The binder in this run covered a largely helical patch on subunit S of a bacterial restriction endonuclease. A long helix, with leucines and isoleucines set among charged residues, ran beside a shorter helix rich in aromatic rings, and the target's N-terminal loop lay at one edge. All structures and outcomes here came from a structural model, so they are plausible predictions that nobody has measured.

The target sequence: MRFPGFTEPWKKCRLGDYIRIFSGESPNCVSSKFGIIPYYKVEQLNWCEKYLGETPYLSQRGKNILPEGCVVFSKRGAAILTNKVRMNLFPINIDTNLMGIKADNSFISDQYLFYFILRARLSRIADTSTIPQINNIHINPITIHVPSLEEQEKITRSLGLLDERIATQRRLIEDLEKLKSSINET

The starting binder, a 94-residue minibinder: MIRKYYRYDEFYIFIKEKLIDILLDDDDDDDSDEVVEFLEKLLDDLDELEDEFDDDELEFLKEFKPILRRLKRSAANGNFDDALDEIFEELESR

This is the structural model for those sequences.
């Protein structure tokens, strides 16, 4: 299904040709109480729906720091099966159980890559023969059909409105539940 | 109880997952019939679960169901793309 005004065939691409893959780092290598870079583990994917936010961990700049606009997900363990795909809005470090991928924005927007991975589903990307895992050899050969950047913007802006609605509803529910619990204290 | 998707936020999540599936595909087949079937099924599911919604959810559905019906009519008439723009602009404004 396509928005009006878009008729060009989408370009069949190999995902690995249009992304940069980021590996995580252990806390021992980057953790610091004096660091200002947020550091994320698998559990922090559970604390948001789209954009990475709160984390109790700080770190120094590591060699594998993720730039703004990566798509971030679990690359090892049962957490893969829950299809928790997130984005970072600022530079971050991630744990060795996470992977980040950054689109070449000349061809693929960060938002389009996010929705593409979400649709593809991590469990279908992963090797699930034993412990689920995702490596570069599972990511790079994925076929992606890429529209123009203008069409990507239309698609992702529309889907982004739904994501904003979801986030607002969840925050409101959480705030009301906190208020209700505070009132019932005695 | 059969369908958890119809809590407030879970309703938007259900819609998003269906639209992701449709919009990230350049299939030139007649997607109008698939979109009409999807919207018809969604509207039927909402009607079946109506008694399971609380008052706040029912108030939301009074605003949202007419939007879905308008989208379905536009898709059936081949004007789905224009209706999508109108629906998302309406959601953006509120």

At the start, the binder's first helix laid Y12, I13, I15 and K16 along the target's long helix, around L162 and I166, while binder residues I20 and L24 reached the aromatic helix. The binder's fourth helix added F88, and an aspartate-rich loop passed the target's N-terminus.

The first design made the mutations Y8->K/L19->F, and the predicted outcome was an improvement in binding. The binder's Y8 had no stable contact, whereas lysine lay against the target's Q169. L19 had only grazed the target's L159 and L162, and the larger phenylalanine packed against L162, plausibly filling a hydrophobic gap. Both mutations were carried forward.

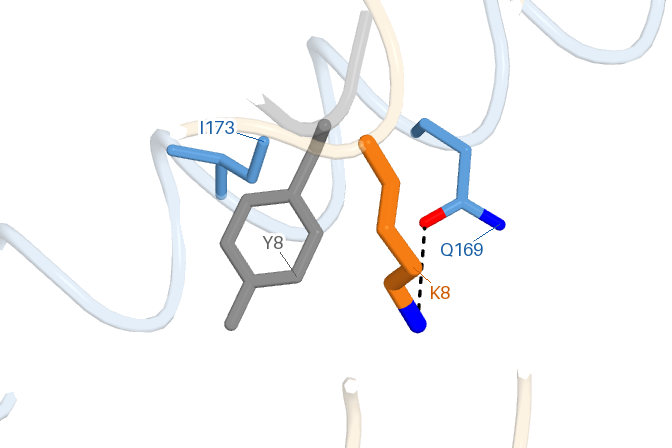
Y8->K near the target's Q169 and I173, with the old side chain in gray, the new one in orange and target residues in blue. Throughout, dashed lines are the polar contacts of just the one model drawn; the description keeps to bonds found in a majority of the models.

Next to this new best design, F88->L/L91->V was predicted to bind far worse. In the binder's fourth helix, F88 had rested on the target's F3, S158 and L162, and L91 also on L162. The model could not place the variant reliably, perhaps because both smaller side chains left that leucine less covered.

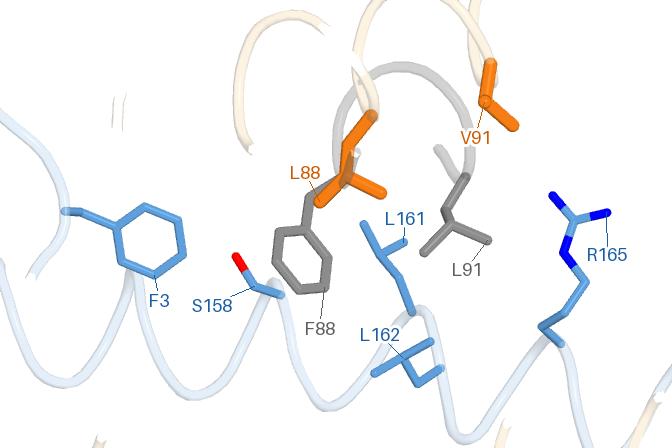
F88->L/L91->V, overlaid on the earlier pose, near the target's F3, L162 and R165.

For D21->A/L23->F, modelled binding deteriorated sharply, and no dependable complex emerged. The binder's D21 had formed a salt bridge with the target's R119, which alanine cannot do. L23 had fitted against the target's F3 and L159, where a ring may have been too bulky.

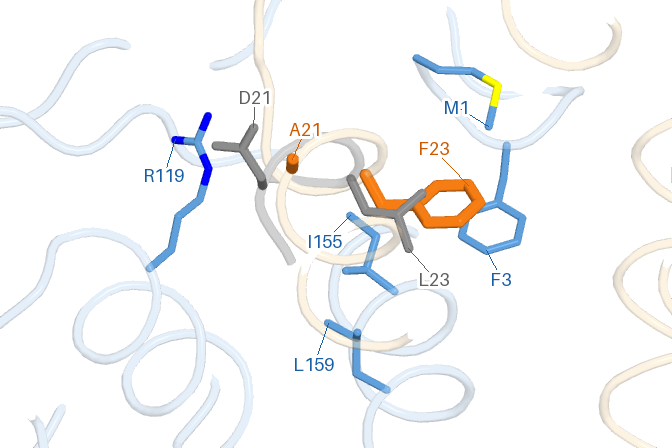
D21->A/L23->F near the target's F3, R119 and L159.

With F80->Y/D81->M, the binder appeared to bind less tightly in the model. Tyrosine kept this binder loop's contact with the target's M1, and methionine traded the target's P4 for M1, R2 and F3. However, the binder's L84 lost M1 and F3, and its I15 lost L162, so the new packing may have displaced more useful contacts.

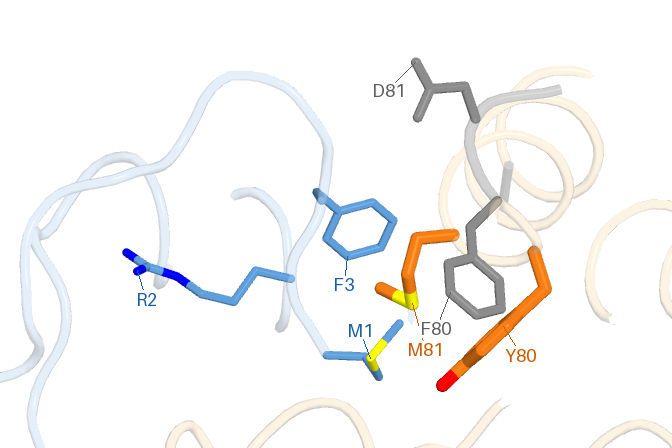
F80->Y/D81->M near the target's M1, R2 and F3, with the old binder overlaid on the new pose.

I13->E/K16->R was computed to be affinity-reducing, though with some doubt. Glutamate gained a salt bridge to the target's R170, but gave up packing on I166 and sat near the binder's own negative E49. Arginine kept the salt bridge to the target's D163 but lost L162. The extra charge pair apparently did not repay the lost hydrophobic contact.

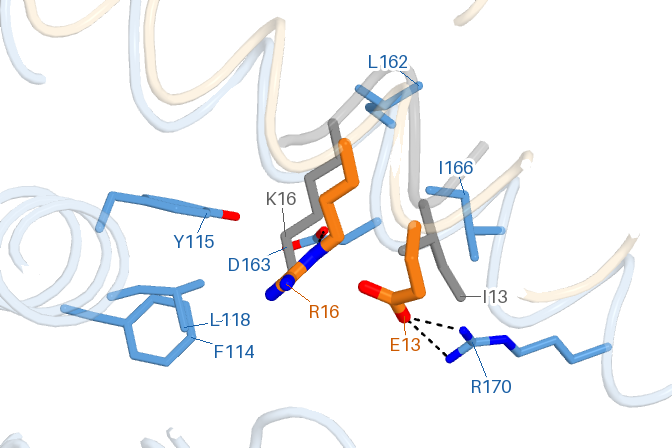
I13->E/K16->R near the target's L162, D163, I166 and R170.

The mutations Y12->H/F88->T brought a steep decline in predicted binding and left the binder's position uncertain. Its Y12 had spanned the target's R165, I166 and Q169, while F88 bridged F3 and the long helix. Smaller, more polar side chains probably could not cover the same surface.

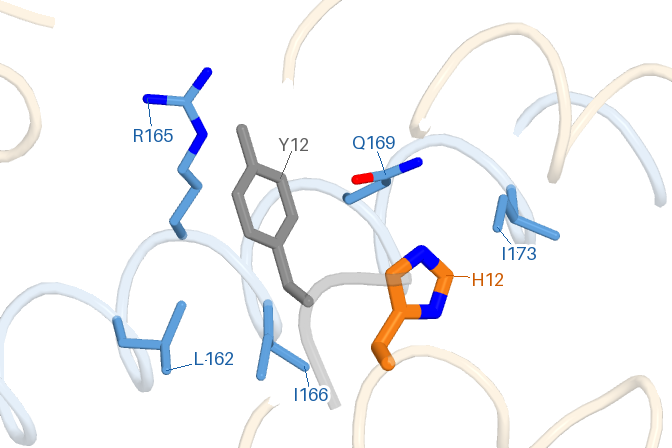
Y12->H near the target's R165, I166 and Q169.

Compared with the best design so far, R7->S/L91->Y was expected to bind much worse, with no trustworthy arrangement of the chains. Serine removed a positive charge near the target's R170, but also the long side chain that had touched I173. Tyrosine may have fitted poorly where the binder's L91 met the target's L162.

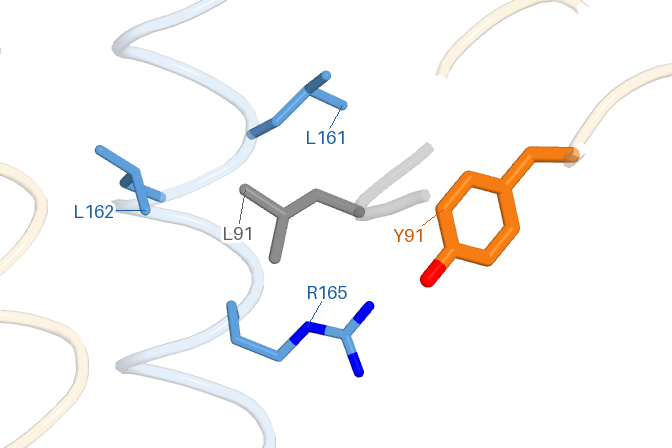
L91->Y, overlaid on the earlier pose, near the target's L161, L162 and R165.

For F80->W/E92->M, binding deteriorated in the prediction. Despite its size, tryptophan only brushed the target's M1, while methionine lay on L161 as glutamate had. The binder's Y12 gained a hydrogen bond to the target's R165, but L91 lost its backbone bond there and D85 left the target's P4. Added hydrophobic bulk seemed to buy no new packing.

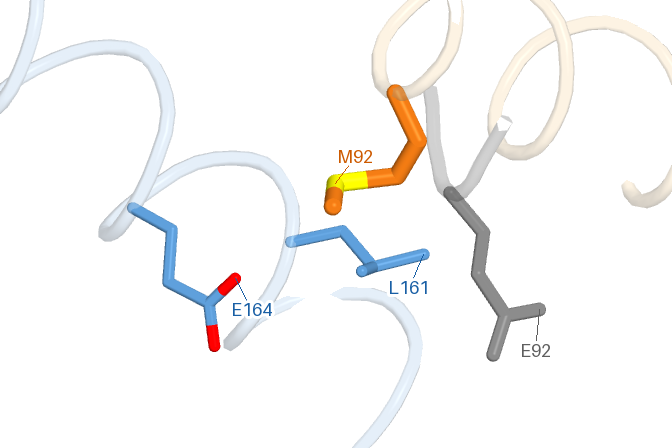
E92->M near the target's L161 and E164.

With F19->W/F88->Y, predicted binding was far weaker, and the model found no convincing fit. Both binder phenylalanines had packed on the target's L162. A larger ring system or an added hydroxyl may have been hard to accommodate around it.

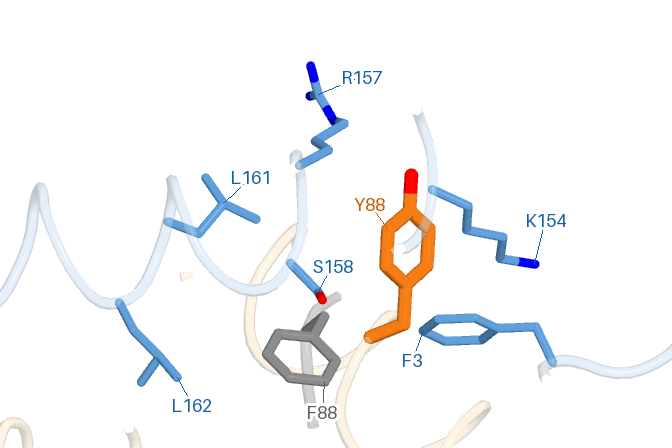
F88->Y near the target's F3, S158 and L162.

F19->L/D30->Q was strongly affinity-reducing in the model. Back at binder position 19, leucine again only skimmed the target's L159 and L162, and the binder's K16 lost I166. Glutamine kept the aspartate's hydrogen bond to the backbone of the target's M1. That made the lost ring the likelier cause, although it was not tested alone.

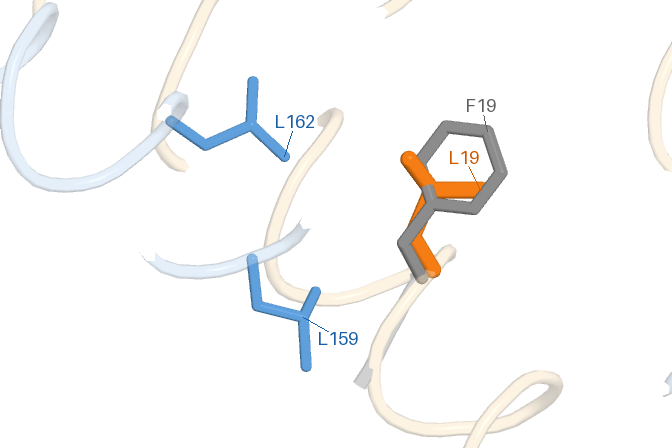
F19->L near the target's L159 and L162.

The next design carried R7->K/L23->W, and predicted binding fell heavily, with no well-defined complex. Lysine preserved the positive charge near the target's R170, a mild substitution. Tryptophan, like phenylalanine before it, may have overfilled the space that the binder's L23 occupied against the target's F3 and L159.

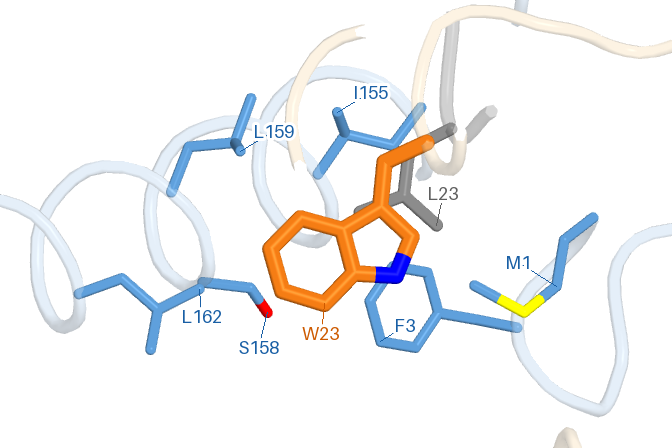
L23->W near the target's F3, I155 and L159.

Against the best design so far, I20->R/L91->F was predicted to bind far worse and could not be positioned with confidence. The binder's I20 had nestled among the target's Y115, L118, R119 and L159, so arginine would bring charge into a greasy site beside another arginine. Position 91 also exchanged its leucine for a ring again.

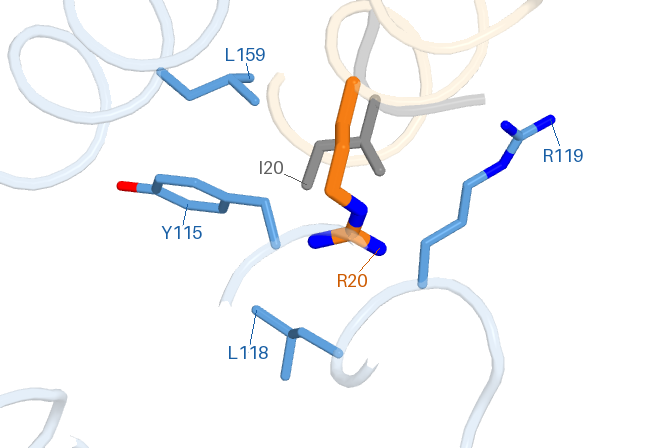
I20->R near the target's Y115, L118, R119 and L159.

For D81->R/L91->V, computed binding deteriorated greatly, and the binding mode was unresolved. Arginine reversed the charge of a binder residue that had touched the target's P4. Valine had now appeared at position 91 in two such designs, suggesting that it suited the target's L162 less well than leucine.

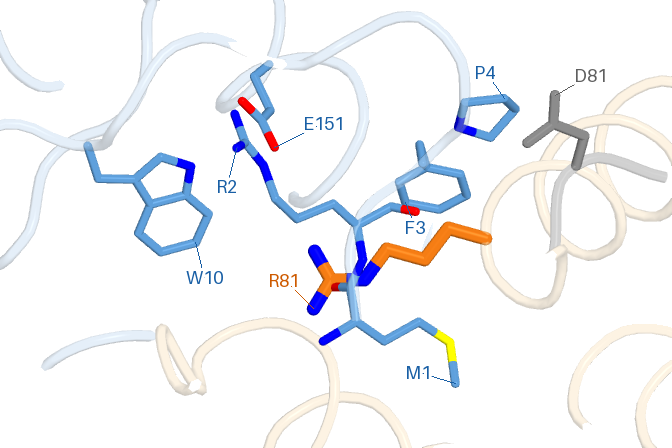
D81->R, overlaid on the earlier pose, near the target's R2, P4 and E151.

With I20->T/D28->G, the binder was predicted to bind about as tightly as before. Threonine, branched like isoleucine, held on to the target's Y115 and L159 while losing L118 and R119. Glycine gave up only a glancing contact with the target's R2. Neither mutation was kept.

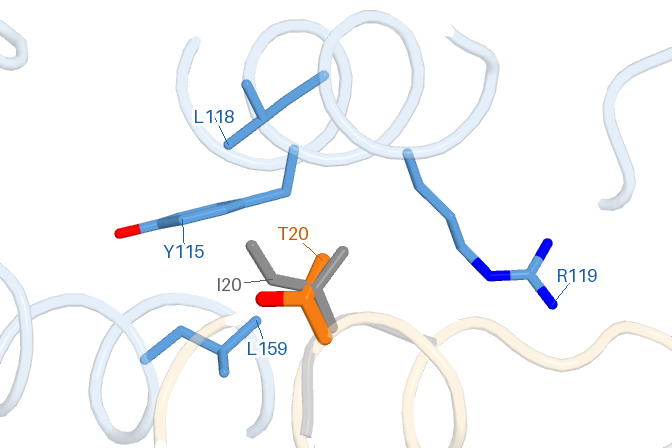
I20->T near the target's Y115, L118, R119 and L159.

D27->G/D30->A was strongly affinity-enhancing in the prediction. In the binder's acidic loop, D27 had made no lasting contact, and glycine lightly touched the target's R2 and W10. Alanine replaced a hydrogen bond to the backbone of the target's M1 with packing against that residue.

Other contacts shifted too. The binder's F38 reached M1, D25 formed a salt bridge with the target's R119, and Y12 hydrogen-bonded to R165, while I22 lost its backbone bond to M1, L24 left R119 and D26 left W10. Less crowded charge and a more flexible backbone may have let the loop settle differently. The pair was carried forward into the new best design so far.

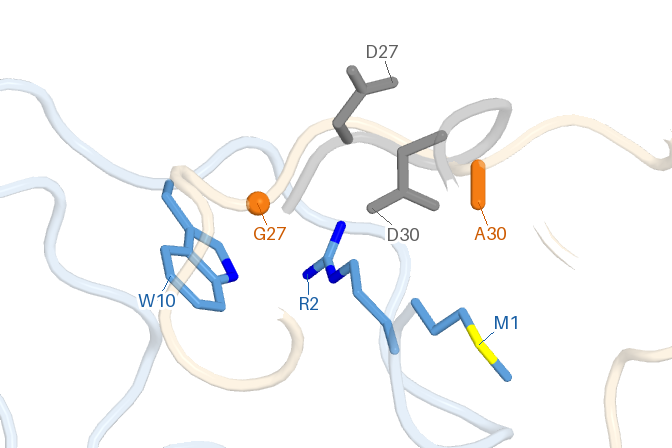
D27->G/D30->A near the target's M1, R2 and W10.

The mutations L24->G/E92->D caused a large decline in modelled binding, leaving no reliable placement. The binder's L24 had sat against the target's Y112, Y115 and F116. Glycine offers those rings no side chain and tends to destabilize helices, so it seemed a likelier cause than shortening E92, whose hydrogen bond to the target's R165 involved backbone.

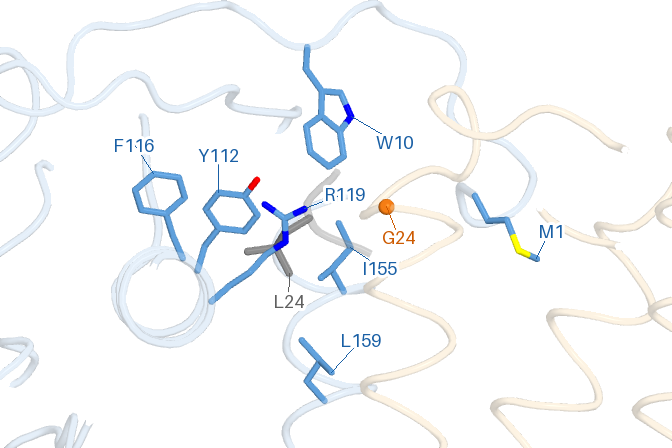
L24->G, overlaid on the earlier pose, near the target's Y112, F116 and R119.

Next to the best design so far, I22->L/F80->Y was expected to bind much worse. Leucine kept the packing on the target's M1 and added a backbone hydrogen bond, and tyrosine reached M1 too. The binder's Y12 and E92 lost their hydrogen bonds to the target's R165, but with gains elsewhere, the contacts did not clearly explain so large a drop.

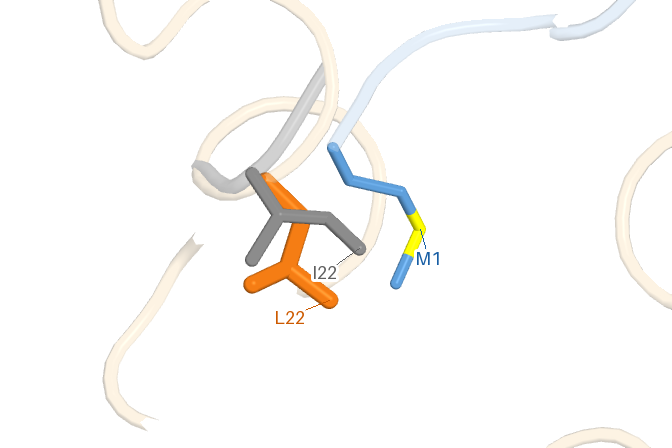
I22->L near the target's M1.

The best design overall combined Y8->K/L19->F/D27->G/D30->A. It was predicted to bind far better than the starting binder, with a confidently modelled interface.

Its sequence: MIRKYYRKDEFYIFIKEKFIDILLDDGDDADSDEVVEFLEKLLDDLDELEDEFDDDELEFLKEFKPILRRLKRSAANGNFDDALDEIFEELESR

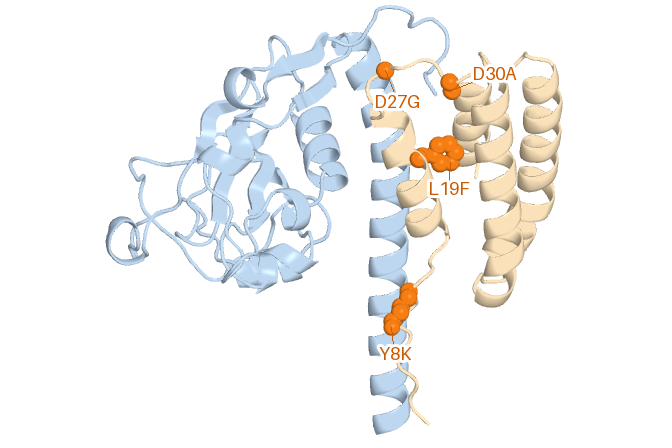
The final complex, with the target in pale blue, the binder in pale orange and the side chains changed by Y8->K/L19->F/D27->G/D30->A as orange spheres.

The predictions favored well-fitted hydrophobic side chains around the target's F3, L159 and L162: phenylalanine at binder positions 19 and 88, and leucine at 23 and 91. F19 and L91 packed on L162 along the way, though not steadily in the final model. The target's aromatic helix suited the binder's L24, with isoleucine or threonine at 20, while the target's I166 suited Y12 and I13.

Around that core, the predictions favored lysine at binder position 16 facing the target's D163, aspartates at 21 and 25 facing R119, and hydrogen bonds to R165. Near the target's N-terminus, they preferred small, uncharged residues at 27 and 30. Designs fared worse with rings at 23 or 91, replacements for F88, arginine at 20, glycine at 24 or larger aromatics at 80. Because every mutation came with a partner, these preferences remain inferences about the individual positions.